Biochemist: The target is a rhodanese domain-containing protein from Boreoeutheria: MAGEPTVSLPELRSLLASGRARLFDVRSREEAAAGTIPGALNIPVSELESALQMEPAAFKALYSAEKPKLEENLIFFCQIGKRGLQATQLAQRLGYKGYGLLAGRW

The starting nanobody, numbered sequentially along its chain, is: QVQLVESGGGLVQVGGSLRLSCVVSGSISDDSWMGWYRQAPGKRREMVADIIIDVLIMYAGSVKGRFTISRDNAKKTSYLQMNNVKPEDTGVYYCRLLDGDDYWGQGTQVTVSS

Here is the predicted structure of the unmutated complex.
């Protein structure tokens, strides 16, 4: 049985160095507009399932970024609640390699 | 019990610098997140800076390039270096720790005067 889809510090550094990691801010647009991690793409968790299922051209038009490919590692983060974990589980159900960036050990 | 104590606040002139410190008492995990938030009178508390790991840092757009957050895990301390401060930086600055649970300090006042 697979363990919780989280990423440790060494694993995160490895994923970022791979060149196939994509970082997603799954907080609200208001939160992300106030500041986010450089290079992260903001897709609120409430619209992530629709976003990952839309055609690549539609995704690019809406989010101004390429739709992630299945072989890429998707890293999801939030600051409050478990939106990062929700995003991870959702992405994995759609066939992506999803990881949650969670603070502390729950 | 986990407690957060901020220090270093005070009066600073426009264009000046100030360094805030936040010391965490109690046990924290290595992959906790530490941050700084601020609240001006009559306004909502807003994020200033958040450090997730030593290479993943968020800044509010209004402080980017002027403020630097850092963390010393051995001392269980986060720092906010405030440079080139502006009147809009006036407010109460709160330290935040996210380590499974969400913890806040009591805040330290920063007042920017001309």
């Amino acid at each position: 049985m697979a363990g919780e889809p989280t990423v440790s510090l060494p694993e995160l550094r490895s994923l970022l160095a791979s060149g196939r990691a994509r970082l997603f801010d799954v907080r609200s647009r208001e939160e992300a507009a106030a500041g986010t991690i450089p290079g992260a793409l903001n897709i609120p968790v409430s619209e992530l399932e629709s976003a990952l299922q839309m055609e690549p051209a539609a995704f690019k038009a809406l989010y101004s970024a390429e739709k992630p490919k299945l072989e890429e590692n998707l890293i999801f983060f939030c600051q409050i609640g478990k939106r990062g974990l929700q995003a991870t589980q959702l992405a994995q159900r759609l066939g992506y390699k999803g990881y949650g960036l969670l603070a502390g050990r729950w | 019990q986990v407690q957060l104590v901020e220090s270093g606040g005070g009066l600073v002139q426009v264009g000046g610098s100030l360094r805030l410190s936040c010391v965490v008492s109690g046990s924290i995990s290595d992959d906790s997140w530490m941050g700084w938030y601020r609240q001006a009178p009559g306004k909502r508390r807003e994020m200033v800076a958040d450090i997730i790991i030593d290479v993943l840092i968020m800044y509010a757009g209004s402080v980017k390039g002027r403020f630097t957050i850092s963390r010393d895990n051995a001392k269980k301390t986060s720092y906010l270096q405030m440079n080139n401060v502006k009147p809009e930086d006036t407010g109460v600055y709160y330290c935040r720790l996210l380590d499974g649970d969400d913890y806040w300090g009591q805040g330290t006042q920063v007042t920017v005067s001309s």

Where does it sit?

Structural biologist: Across the target's helix bearing L9, L12, R13 and L16, and its loops around I37, Q79 and L101. All structures and binding outcomes here are computational predictions, not measurements. Each mutant is compared with the template, the best design so far.

Biochemist: What does I52V/L98E do? The binder's I52, in CDR2, touches target I37 and L101, and L98, in CDR3, touches target A103.

Structural biologist: Predicted affinity decreases sharply, with no reliable pose. Lost packing or a poorly accommodated charge could be responsible.

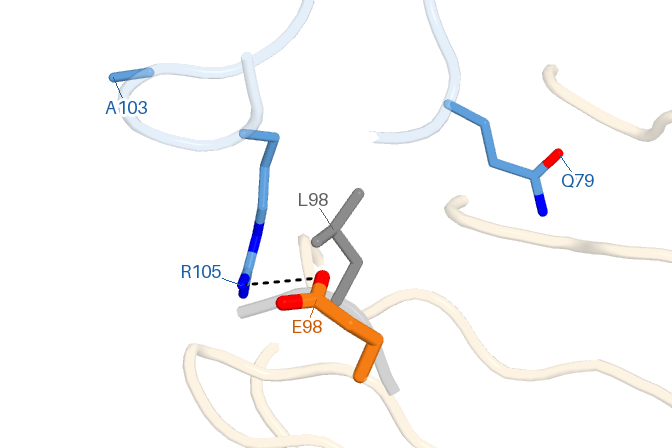
L98E near target Q79, A103 and R105, with the old side chain gray, the new orange and the target blue. Here and below, any dashes link polar atoms that lie close in one sampled model; the description keeps to bonds found in a majority of the models.

Biochemist: And S32Y? This CDR1 serine grazes target G104.

Structural biologist: It is predicted to be neutral. The tyrosine only brushes target L9, and contacts gained and lost elsewhere may cancel. The template stays.

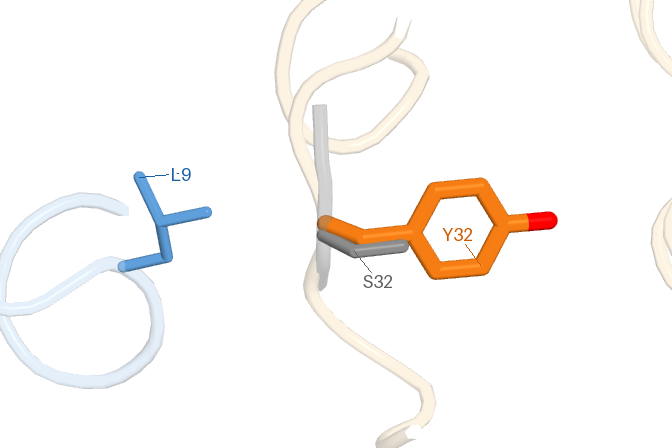
S32Y with target L9.

Biochemist: What about L98N, replacing the leucine against target A103?

Structural biologist: It far outperforms the template in silico and takes its place. N98 hydrogen-bonds to the target's Q79 backbone, and binder W33 gains a bond to the target's C78 backbone. A small, neutral amide seems well matched to this loop's polar backbone.

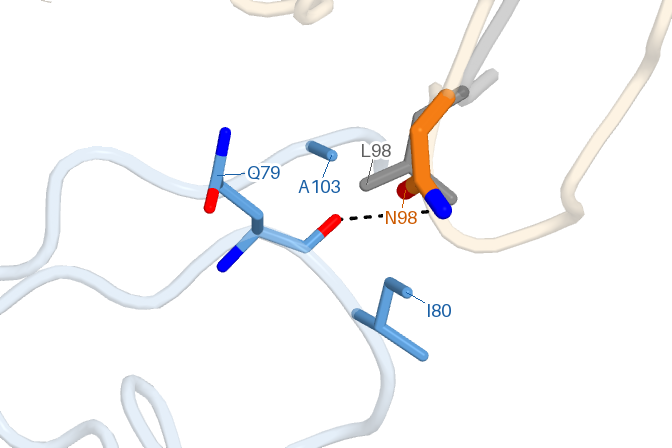
L98N with target Q79, I80 and A103.

Biochemist: R96Y? This CDR3 arginine also bonds to the target's Q79 backbone.

Structural biologist: The predicted effect is strongly negative. The tyrosine bonds to the target's G104 backbone instead, the pose shifts, and binder W33 loses target C78 and Q79. The ring probably disturbs the fit around that loop.

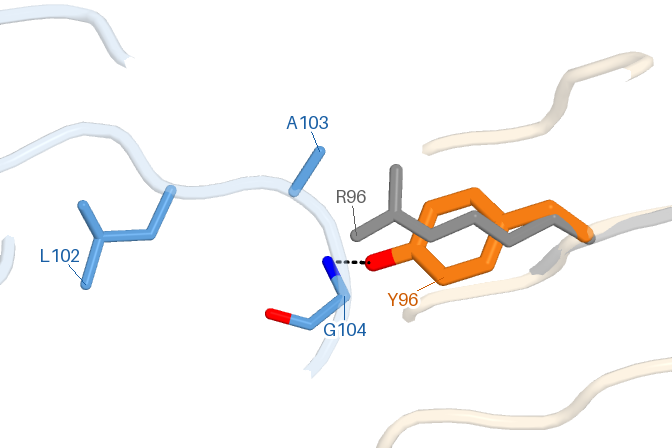
R96Y with target L102, A103 and G104.

Biochemist: How does I53T/D54A fare? In CDR2, I53 rests on target L9, L12 and R13, and D54 forms a salt bridge with that arginine.

Structural biologist: It is predicted to be very harmful, and no convincing complex emerges. Hydrophobic bulk and a charge pair go together, so either loss might matter.

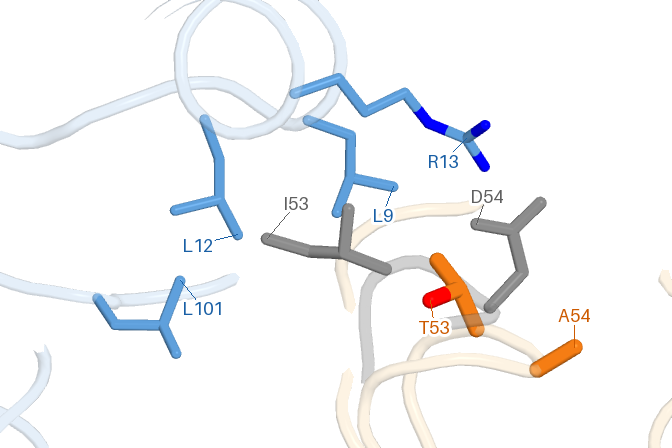
I53T/D54A with target L9, L12, R13 and L101.

Biochemist: M58Y? This CDR2 methionine nestles among target R27, G35, T36, I37, F77 and Q79.

Structural biologist: It underperforms badly in silico, with no dependable pose. A rigid ring may not fit where methionine can bend.

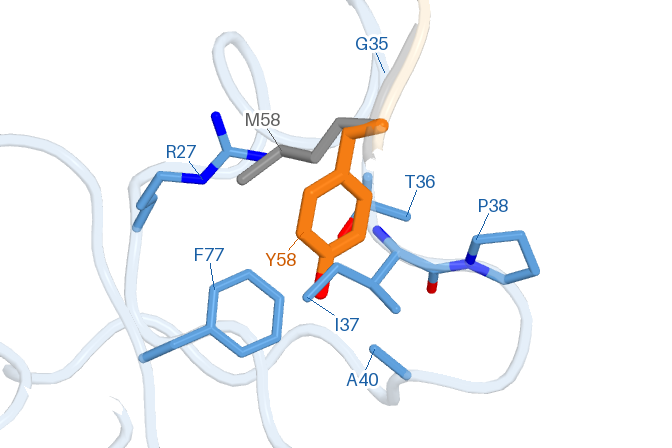
M58Y with target R27, G35, T36, I37 and F77.

Biochemist: What of G100W, at a CDR3 glycine with no consistent target contact?

Structural biologist: Predicted affinity decreases steeply, and placement becomes uncertain. The contacts offer no explanation, though the loop may need glycine's flexibility or small size.

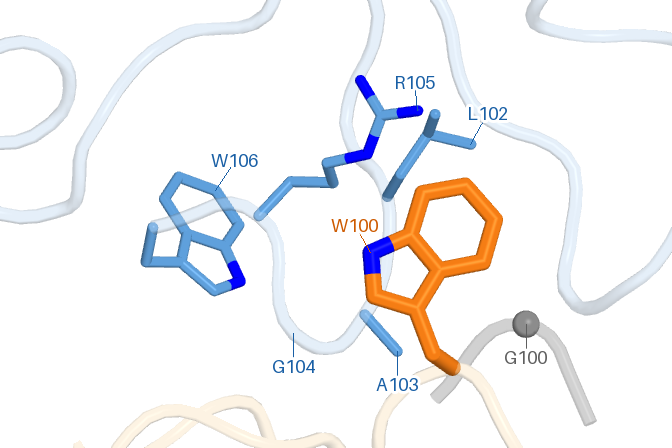
G100W with target residues L102 through W106.

Biochemist: And M58T, a smaller replacement for the methionine against target I37 and F77?

Structural biologist: It is predicted to be highly deleterious, again without a credible pose. With both tyrosine and threonine disfavored, this spot probably wants a long, flexible, nonpolar chain.

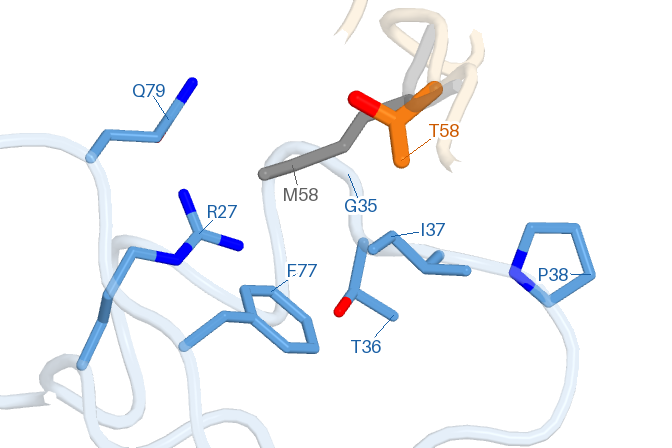
M58T with target R27, I37, F77 and Q79.

Biochemist: D30Q? In the template, this CDR1 aspartate touches target L9 and pairs with target R13.

Structural biologist: The predicted effect is large and negative. Glutamine keeps no stable contact, and binder W33 loses target F77, C78 and Q79. The charge may help hold this pose.

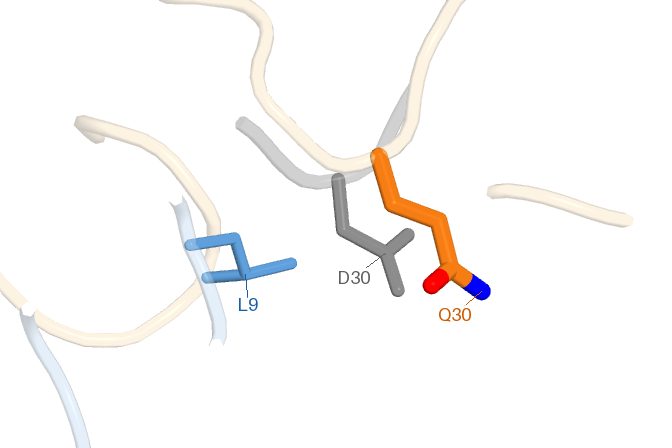
D30Q with target L9.

Biochemist: What happens with D54Y/Y59N in CDR2? D54 pairs with target R13, while Y59 skims target A34 and G35.

Structural biologist: This mutant heavily underperforms in silico and has no well-defined pose. The lost salt bridge, the added bulk or the removal of Y59 could each contribute.

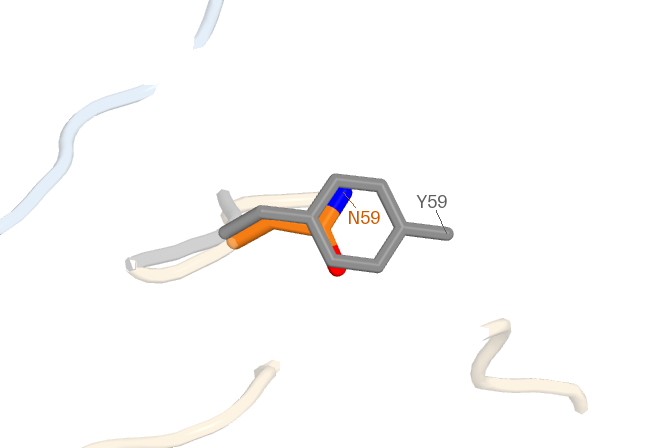
Y59N, with no target residue close enough to draw.

Biochemist: I52Y? That isoleucine now lies against target L101.

Structural biologist: It is predicted to be beneficial and becomes the template. The ring reaches target L12, L101 and L102, while binder V55 settles against target R13 and L16. Broader coverage of the leucines seems to outweigh the losses, including binder R96's hydrogen bond.

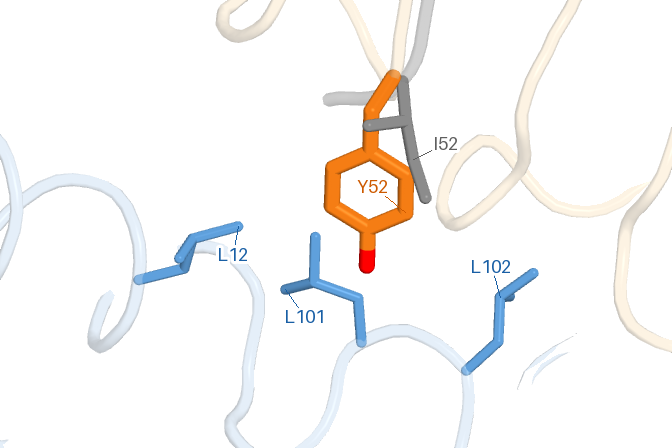
I52Y with target L12, L101 and L102.

Biochemist: D54N/D99L? D54 pairs with target R13, and D99, in CDR3, has a salt bridge and a backbone hydrogen bond to target R105.

Structural biologist: Predicted affinity decreases. N54 hardly reaches its arginine, while L99 keeps the backbone bond and leans on its own. Both salt bridges vanish, which may explain the drop, but the replacements cannot be judged separately.

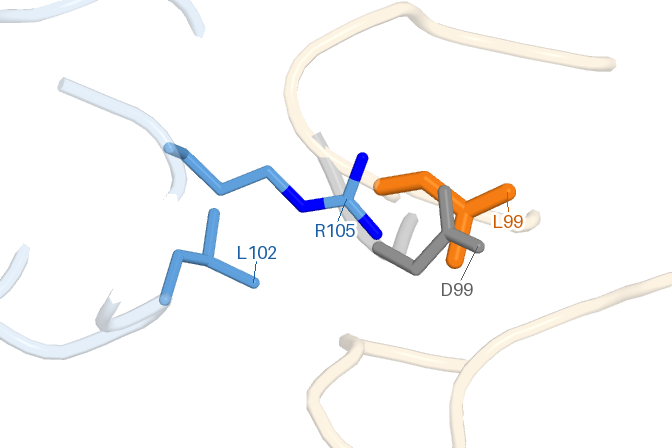
D99L with target L102 and R105.

Biochemist: What about V55E, at the CDR2 valine touching target R13 and L16?

Structural biologist: It is predicted to be very harmful, leaving no trustworthy pose. Nonpolar contact is probably lost, though that may not be the whole reason.

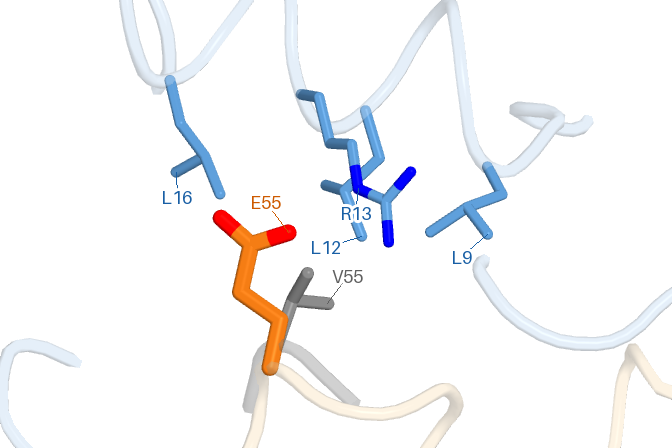
V55E with target L9, L12, R13 and L16.

Biochemist: And D54E, lengthening the partner of target R13?

Structural biologist: That is predicted to be harmless but no better, so the template stays. Glutamate keeps the salt bridge, suggesting that either acid can reach.

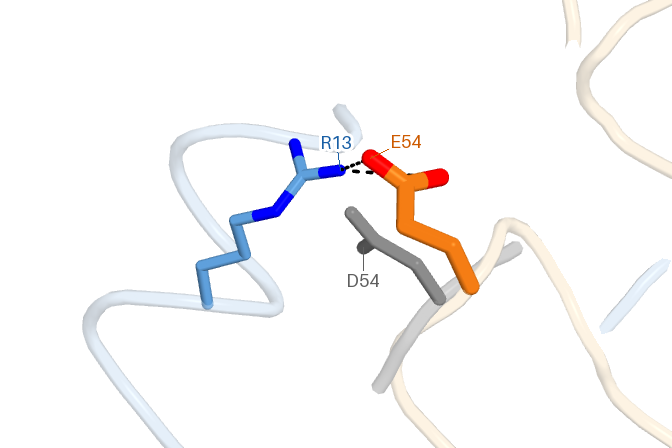
D54E with target R13.

Biochemist: What about V55E/D99R? V55 contacts target R13 and L16, and D99 pairs with target R105.

Structural biologist: The predicted effect is positive, and both replacements enter the template. E55 takes over the salt bridge to target R13 from binder D54. R99 keeps the backbone bond to target R105, but puts two positive charges close together. Since V55E alone fares so poorly, D99R evidently changes how it is tolerated. The contacts do not explain how, and D99R is untested alone.

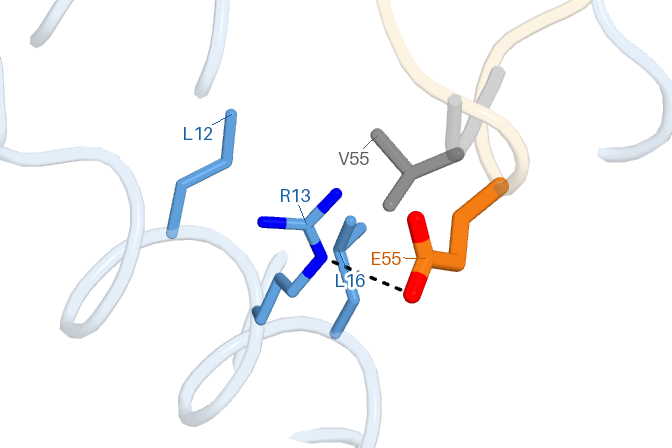
V55E with target L12, R13 and L16.

Biochemist: And S32Y on this template, where the serine grazes target L102?

Structural biologist: Here it is predicted to be strongly deleterious. The tyrosine finds no lasting contact, binder D31 loses its hold on target L102, and binder W33 loses target I37. The ring may displace CDR1 from contacts that the starting design lacks.

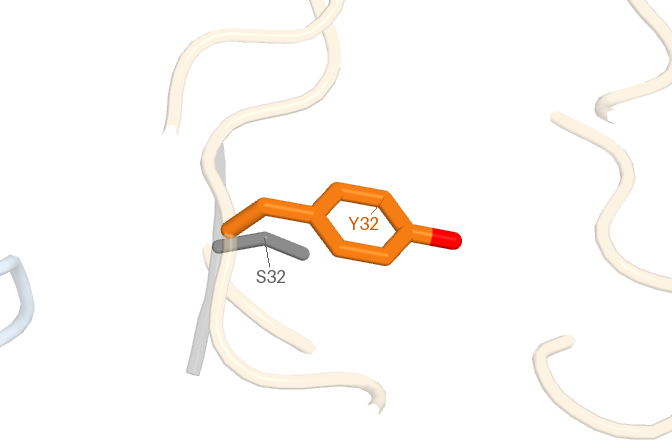
S32Y, with no target residue close enough to draw.

Biochemist: Which design is best overall?

Structural biologist: The one carrying I52Y/V55E/L98N/D99R, which far outperforms the start in silico and has a confidently modelled interface: QVQLVESGGGLVQVGGSLRLSCVVSGSISDDSWMGWYRQAPGKRREMVADIYIDELIMYAGSVKGRFTISRDNAKKTSYLQMNNVKPEDTGVYYCRLNRGDDYWGQGTQVTVSS

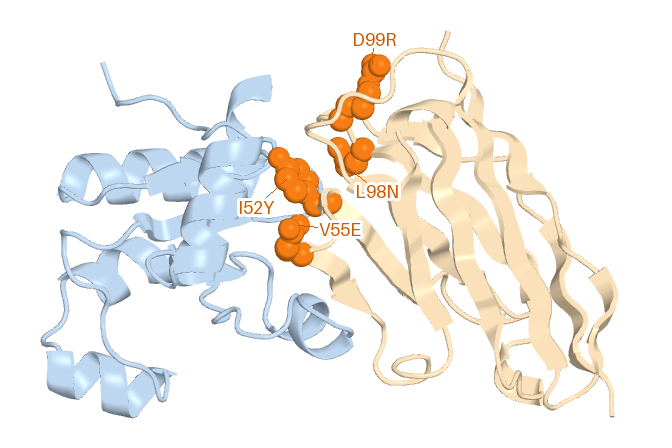
The final complex, with the target pale blue, the binder pale orange and the changed side chains as orange spheres.

Biochemist: So what does this target want from a binder?

Structural biologist: The predictions favor nonpolar coverage of the target's I37, F77, L101 and helical leucines. The binder supplies it through W33, I53, L56, an aromatic ring at 52 and a flexible methionine at 58. Target Q79 takes hydrogen bonds from binder Y37, D50 and, at its backbone, the small amide at 98.

They also favor acids near target R13, with binder D30 retained and a salt bridge from 54 or 55, although E55 is favored only alongside R99. Target R105 gets a backbone bond from binder 99 and a salt bridge from binder D101.

They disfavor tyrosine or threonine at binder 58, tyrosine at 96, tryptophan at 100 and, in the final design, tyrosine at 32. A replacement's predicted effect can depend on the rest of the binder, so each needs judging in the template that will carry it.